The starting design is a nanobody modelled against a bacterial RelE/ParE family toxin from a type II toxin-antitoxin system. Its CDR2 lies along a target strand and a neighboring helix, while CDR3 rests on the helical surface. All structures and effects on binding here are computed predictions, not measurements.

Target: MRIEIAPEAGSDLDEAFYFYEKQAPGLGRYFLNCLFADIDKLKRFAGIHAREQDIHRSLSDKFPFAIYYDIRNDLVTVLAVVDRRRDPDWIKQRLSH

Starting nanobody: DVQLVESGGGLVQPGGSLRLSCAASGRTSSLKVMGWFRQAPGKEREFIGAIVVNRGIIWYALSEKGRFTISRDNSKNTLYLQMNSLRPEDTAVYYCAAKLNYHVTLRLVNYWGQGTLVTVSS

Predicted complex (target, then binder):
Amino acid sequence: MRIEIAPEAGSDLDEAFYFYEKQAPGLGRYFLNCLFADIDKLKRFAGIHAREQDIHRSLSDKFPFAIYYDIRNDLVTVLAVVDRRRDPDWIKQRLSH
Amino acid sequence: DVQLVESGGGLVQPGGSLRLSCAASGRTSSLKVMGWFRQAPGKEREFIGAIVVNRGIIWYALSEKGRFTISRDNSKNTLYLQMNSLRPEDTAVYYCAAKLNYHVTLRLVNYWGQGTLVTVSS
């Protein structure tokens, strides 16, 4: 089981890192530690092989973020990592990429 | 306290393949991310892709997806870059990078290797 992060989702994580790090030193690092642990849990879903084309949504344990991903064969691809409090229309448009 | 040594560079024909290796030694238990960059003459260092060391999560720069594959041998602390369908534009010095934090891009790289030259030419 493998996990990849799409370039756009990598940018999402980087932007969120700087957002939290500006609030307090080390908070951005804590955010990333938590989010990578949340993403790592998706390895269990790759074993399901339930749907190839579906976009799935997982919630971060400690942060108000959603992790959007798909599953194809043995690969989980993280497509977006977004603040759940954002406008739903913005989220839909982000995922159309 | 961490040393990165790249190998596997050389001269290769267009369309060929090459596998780069990066052996990490020293106090490697603190490393969180390893990755690959390259730098063509006169250009800035360009991100290729990275892997989260103990979780195996991989990401690539958009432009390199599909031809290059990153993998890691955890037992040997060795990072690999498999490069296929090489083009003259891939000619560059390829650098291994390692990071103590989970930064998604390698902007604040803690350790660099010395680089290995890849030349793609007829």
């Amino acid at each position: 089981m493998r996990i990849e992060i799409a370039p756009e989702a990598g940018s999402d994580l980087d932007e969120a890192f700087y957002f939290y790090e500006k609030q307090a030193p080390g908070l951005g690092r804590y955010f990333l530690n938590c989010l990578f642990a949340d993403i790592d849990k998706l390895k269990r879903f790759a074993g399901i092989h339930a749907r190839e084309q579906d976009i799935h949504r997982s919630l971060s344990d400690k942060f108000p973020f959603a992790i959007y991903y798909d599953i194809r064969n043995d690969l989980v691809t993280v497509l977006a990592v977004v603040d759940r409090r954002r406008d739903p229309d913005w989220i839909k448009q982000r995922l159309s990429h | 306290d961490v040393q990165l040594v790249e190998s596997g560079g050389g001269l290769v024909q267009p369309g060929g393949s090459l596998r780069l290796s990066c052996a990490a030694s020293g106090r490697t238990s603190s490393l969180k991310v390893m990755g690959w960059f390259r730098q063509a003459p006169g250009k800035e260092r360009e991100f290729i892709g990275a892997i989260v060391v103990n979780r195996g999560i991989i990401w690539y720069a958009l432009s390199e997806k599909g031809r290059f594959t990153i993998s890691r041998d955890n037992s040997k602390n060795t990072l690999y870059l498999q490069m296929n369908s090489l083009r003259p534009e891939d000619t560059a010095v390829y650098y291994c990078a390692a990071k103590l934090n989970y930064h998604v891009t390698l902007r604040l790289v803690n350790y660099w290797g010395q680089g290995t030259l890849v030349t793609v030419s007829s």

Numbering is sequential along each chain, not by an antibody scheme. In CDR2, Ile58 pairs its backbone with target Ile3 and Ile5, Ile57 sits between that strand and the helix bearing target Phe36, and Arg55 forms a salt bridge with target Asp40. In CDR3, Tyr102 and Val104 also meet Phe36, His103 lies against target Phe17 and Tyr18, and Arg107 pairs with target Asp14. Each step is compared with the reference, the best design so far.

## Step 1: Position 55

Q: How does Arg55→Tyr in CDR2 fare?

A: It scores above the start and becomes the reference. Tyrosine gives up the salt bridge and a contact with target Ala37, but still lies against Phe36 and Asp40 and keeps the backbone hydrogen bond to Lys43. An aromatic ring may suit this helix face better than a flexible, charged chain.

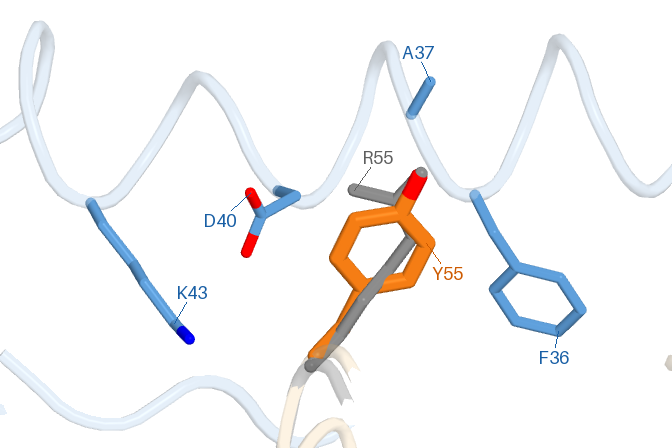
Arg55→Tyr, with the old side chain gray, the new one orange, and target Phe36, Ala37, Asp40 and Lys43 blue. Throughout, dashed lines are the polar contacts of just the one model drawn; a bond that most other predictions lack is treated as absent in the text.

## Step 2: Position 99

Q: What does Lys99→Tyr in CDR3 do?

A: The calculation favors it, and it is carried forward. Neither residue touches the target steadily, but binder Trp59 now reaches target Phe36, and binder Asn101 gains a hydrogen bond to target Arg29. The effect is probably indirect, perhaps through the shape of the loop.

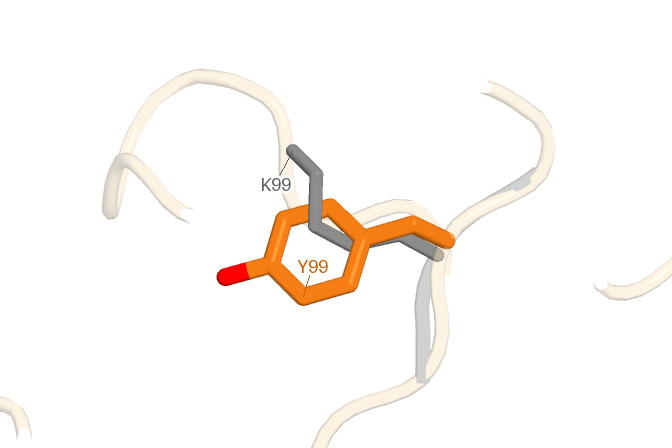
Lys99→Tyr, with no target residue near enough to be drawn.

## Step 3: Position 58

Q: How does Ile58→Leu in CDR2 compare?

A: It scores level with the reference, which stays. Leucine adds a contact with target Glu4 and preserves the hydrogen bonds to Ile3 and Ile5. These join backbone to backbone, which may explain why a similar side chain serves equally well.

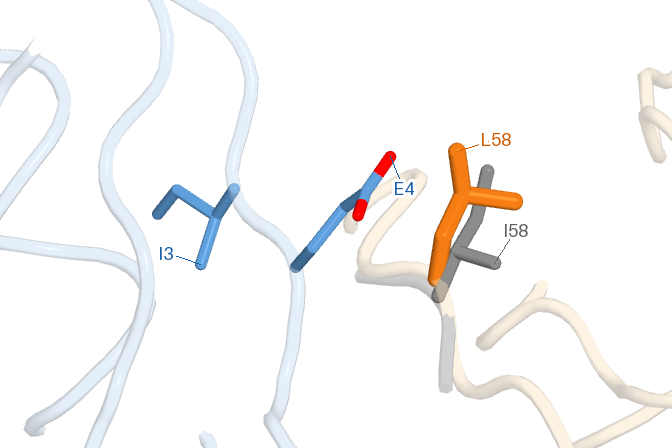
Ile58→Leu beside target Ile3 and Glu4.

## Step 4: Positions 101 and 102

Q: What comes of Asn101→Glu + Tyr102→Val in CDR3?

A: The pair scores about the same and is not kept. Glu101 touches target Arg29 without asparagine's hydrogen bond. Tyr102 spans target Leu32, Asn33 and Phe36, whereas valine reaches only Phe36, so the ring's wider coverage appears dispensable.

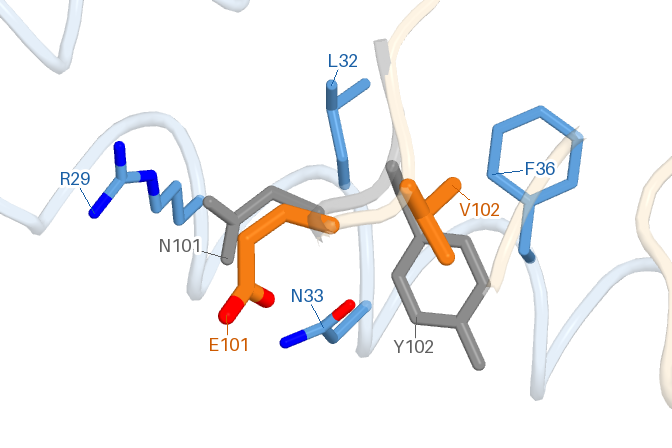
Asn101→Glu + Tyr102→Val with target Arg29, Leu32, Asn33 and Phe36.

## Step 5: Position 57

Q: What is the effect of Ile57→Val in CDR2?

A: It scores far below the reference. Isoleucine nestles against target Ile3, Ile5, Ile39 and Asp40, but with valine the nanobody cannot be placed reliably. Losing a methyl group may leave this largely hydrophobic site underfilled, though there are no dependable new contacts to confirm it.

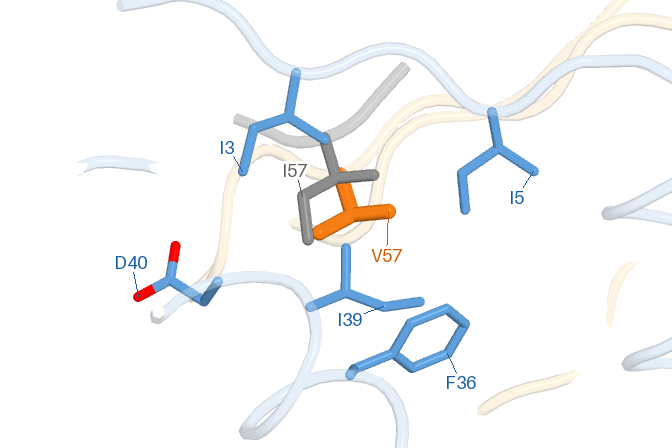
Ile57→Val with target Ile3, Ile5, Phe36, Ile39 and Asp40.

## Step 6: Positions 102 and 108

Q: Where does Tyr102→Asn + Leu108→Ala in CDR3 land?

A: It comes out even, leaving the reference in place. Asn102 keeps target Phe36 and hydrogen-bonds to Asn33 but loses Leu32, and Ala108 lacks leucine's contact with target Phe17. Elsewhere, binder Val104 gains contact with target Asp14 and Phe36, while binder Asn101 loses its bond to Arg29. Gains and losses may cancel.

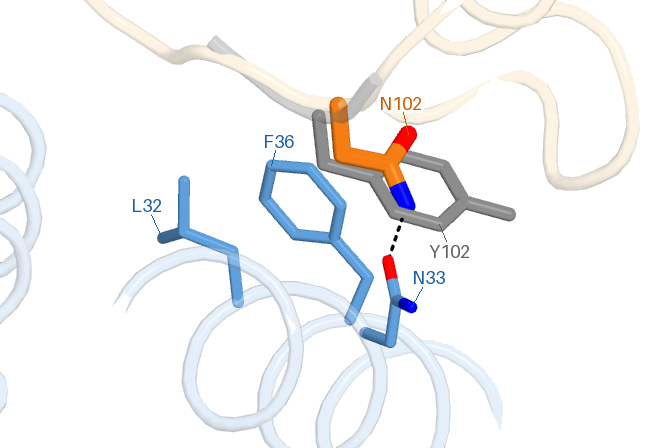
Tyr102→Asn with target Leu32, Asn33 and Phe36.

## Step 7: Position 101

Q: What does Asn101→Glu do alone?

A: The calculation neither favors nor disfavors it, so Asn101 stays. Glutamate rests against target Arg29 without the hydrogen bond, and binder Val104 picks up target Asp14. Although Glu101 and Arg29 carry opposite charges, no salt bridge appears.

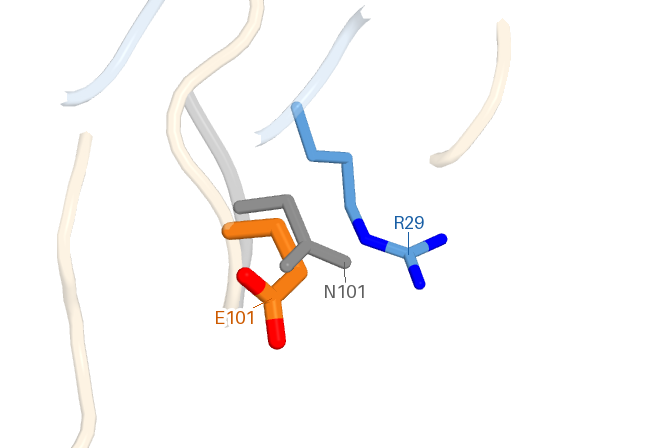
Asn101→Glu beside target Arg29.

## Step 8: Positions 101 and 102

Q: How does Asn101→Glu + Tyr102→Ala compare?

A: It roughly matches the reference and is set aside. Glu101 again touches target Arg29 without a hydrogen bond, and alanine retains target Phe36 while losing Leu32 and Asn33. Since Asn101→Glu is neutral alone, the tyrosine ring seems to contribute little.

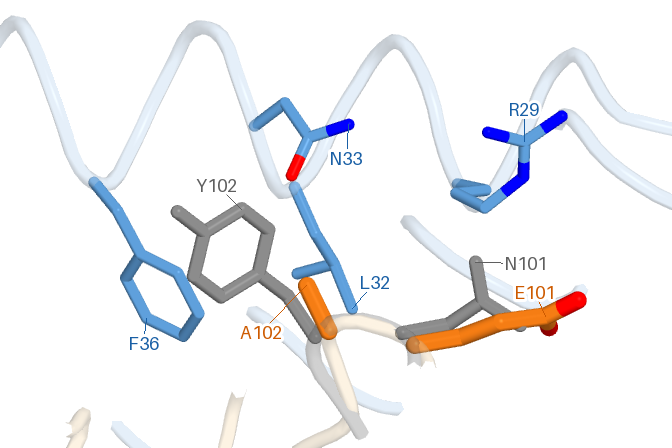
Asn101→Glu + Tyr102→Ala with target Arg29, Leu32, Asn33 and Phe36.

## Step 9: Positions 99 and 108

Q: What follows from Tyr99→Phe + Leu108→Gly in CDR3?

A: The pair scores above the reference, and both substitutions are carried forward. Position 99 still has no lasting contact with the target, and glycine gives up leucine's contact with target Phe17. Hydrogen bonds from binder Asn101 to target Arg29 and from binder Arg107 to target Tyr18 also vanish. These losses do not explain the gain, and neither substitution can be credited alone.

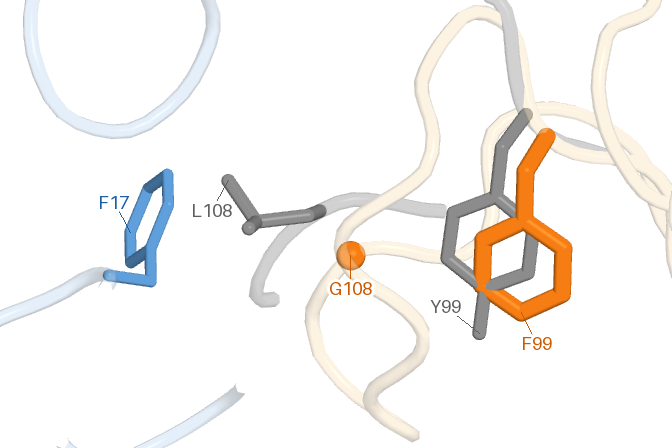
Tyr99→Phe + Leu108→Gly with target Phe17.

## Step 10: Position 57

Q: How does Ile57→Val fare in this new reference?

A: It is strongly disfavored by the calculation. Valine still touches target Ile3, Ile5 and Ile39, but lacks isoleucine's contacts with Phe36 and Asp40. This suggests that the extra methyl group is needed to bridge fully from strand to helix.

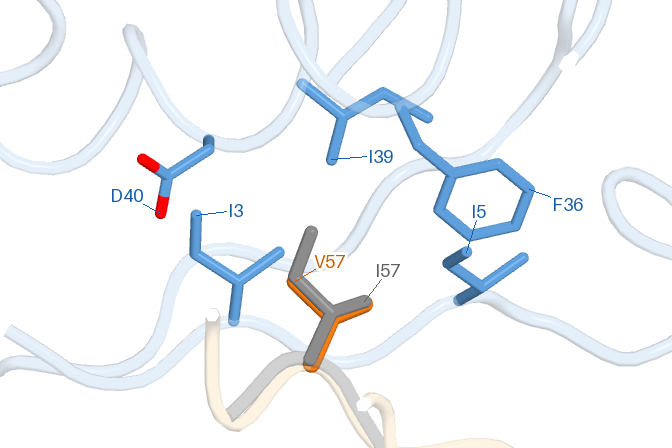
Ile57→Val among target Ile3, Ile5, Phe36, Ile39 and Asp40.

## Step 11: Position 58

Q: What happens with Ile58→Val?

A: It scores on a par with the reference, so Ile58 remains. Like leucine, valine keeps the backbone pairing with target Ile3 and Ile5 and adds contact with Glu4. The trimming that is costly at position 57 is tolerated next door, probably because the backbone does the work here.

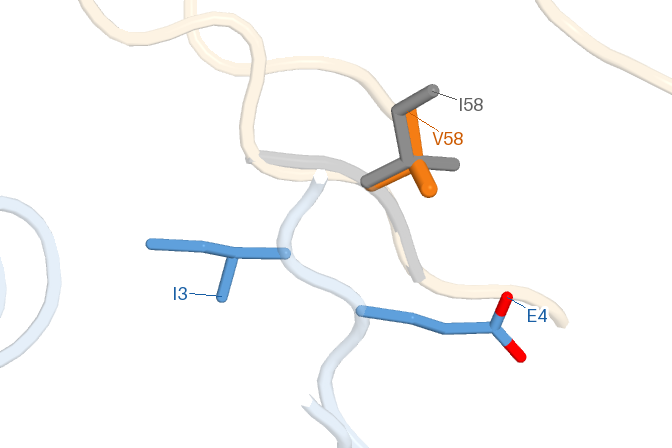
Ile58→Val beside target Ile3 and Glu4.

## Step 12: Position 55

Q: What is the result of Tyr55→His?

A: The variant scores far below the reference. Histidine keeps the backbone bond to target Lys43, touches Asp40 and adds a hydrogen bond to it, but loses Phe36 and Ala37. A polar bond from this smaller ring apparently cannot replace tyrosine's nonpolar packing.

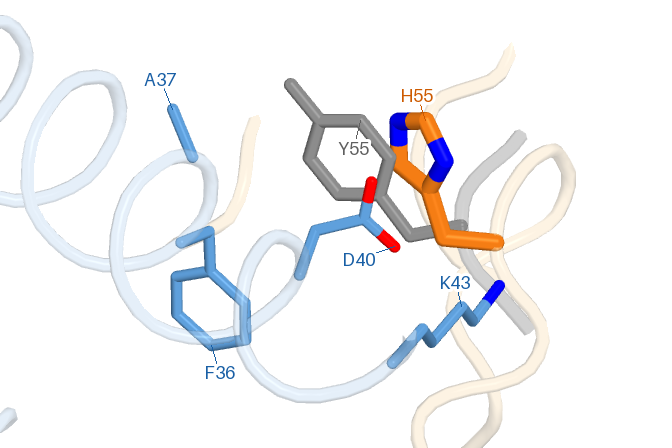
Tyr55→His with target Phe36, Ala37, Asp40 and Lys43.

## Step 13: Positions 55 and 57

Q: How does Tyr55→Phe + Ile57→Val turn out?

A: The calculation disfavors it by a wide margin. Phe55 holds on to target Asp40 and Lys43 but loses Phe36 and Ala37, while Val57 loses target Phe36 and Asp40. Ile57→Val is very costly by itself, so the effect of removing tyrosine's hydroxyl remains unresolved.

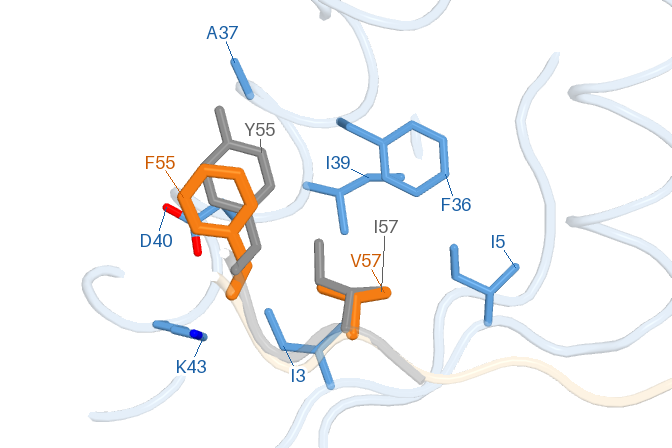
Tyr55→Phe + Ile57→Val with target Ile3, Ile5, Phe36, Ala37, Ile39, Asp40 and Lys43.

## Step 14: Position 57

Q: What does Ile57→Tyr do?

A: It falls far below the reference. The nanobody adopts a different pose, with position 57 leaving target Ile3, Ile5, Ile39 and Asp40. Tyrosine instead lies against target Leu13, Asp14, Leu32 and Phe36, hydrogen-bonding to the backbone and side chain of Asp14. The ring is probably too bulky for the original site.

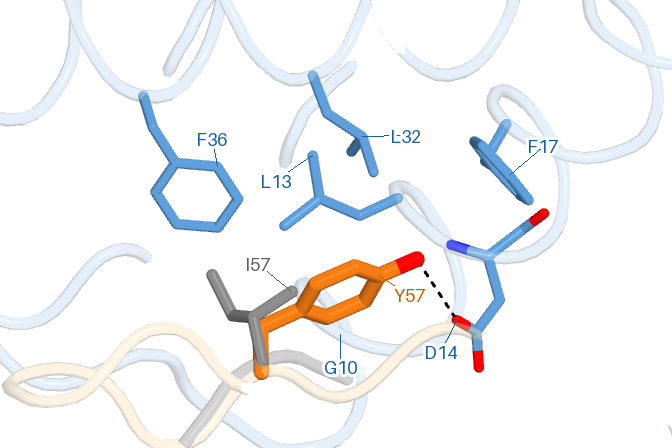
Ile57→Tyr, with the old binder laid onto the new pose, near target Gly10, Leu13, Asp14, Phe17, Leu32 and Phe36.

## Step 15: Positions 57 and 102

Q: Where does Ile57→Leu + Tyr102→Asn stand?

A: This pair is heavily disfavored. No trustworthy arrangement emerges to compare with Ile57's fit between strand and helix or Tyr102's contacts around target Phe36. Asn102 is tolerated alongside Ala108 in step 6, so leucine's different branching is the likelier cause, although no variant isolates it.

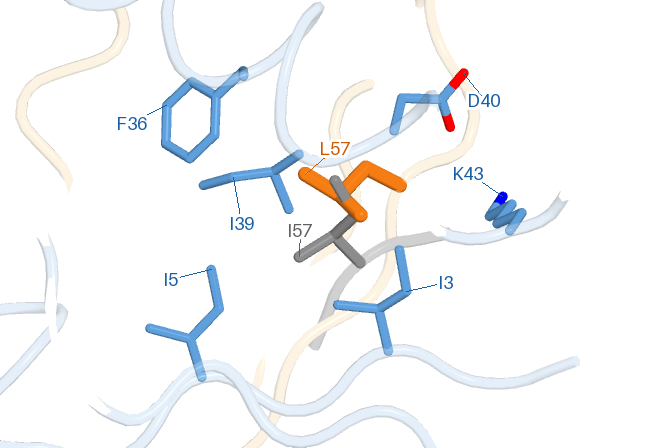
Ile57→Leu with target Ile3, Ile5, Phe36, Ile39, Asp40 and Lys43.

## Step 16: Position 55

Q: What comes of Tyr55→Arg in the current reference?

A: Arginine scores far below tyrosine. It keeps contact with target Asp40 and the backbone bond to Lys43, but loses Phe36 and Ala37 and does not recover the starting salt bridge. The gap is wider than in step 1, suggesting that a residue's value depends on the rest of the binder.

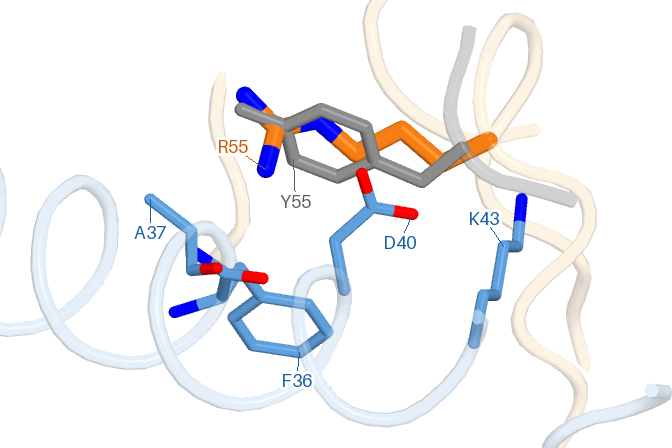
Tyr55→Arg with target Phe36, Ala37, Asp40 and Lys43.

## The final design

The best design is the reference from step 9. It carries Arg55→Tyr + Lys99→Phe + Leu108→Gly, scores far above the start, and has a confidently predicted interface.

Final nanobody: DVQLVESGGGLVQPGGSLRLSCAASGRTSSLKVMGWFRQAPGKEREFIGAIVVNYGIIWYALSEKGRFTISRDNSKNTLYLQMNSLRPEDTAVYYCAAFLNYHVTLRGVNYWGQGTLVTVSS

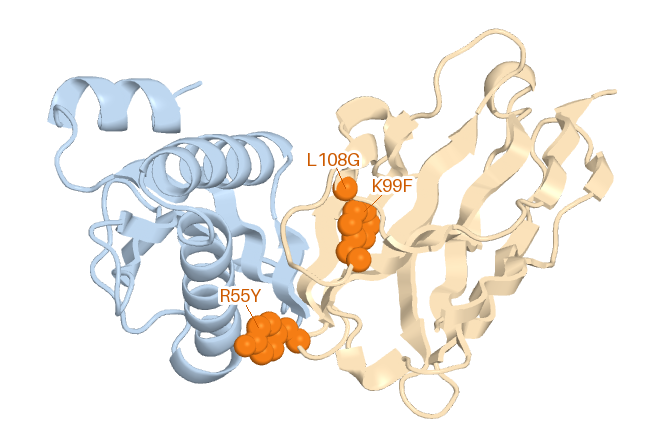
The final complex, with the target pale blue, the binder pale orange, and side chains that differ from the start as orange spheres.

## What this target wants

The predictions favor a binder whose CDR2 pairs with the target strand and surrounds target Phe36, using Val52, Tyr55, Ile57 and Trp59 for the packing. Position 58 supplies the backbone pairing and accepts isoleucine, leucine or valine.

In CDR3, His103 hydrogen-bonds to target Asp14 and lies against Phe17, Tyr18 and Leu32, though its importance is untested. Binder position 101 tolerates glutamate, and 102 tolerates smaller residues in the combinations tried. Tyrosine is favored over lysine at 99, and Phe99 with Gly108 is favored further, without steady target contact from either.

Above all, the predictions favor isoleucine at binder position 57, spanning strand and helix, and tyrosine at 55, covering target Phe36 and Ala37. They argue against valine, tyrosine and probably leucine at 57, and against trading the packing at 55 for histidine's hydrogen bond or arginine's charge.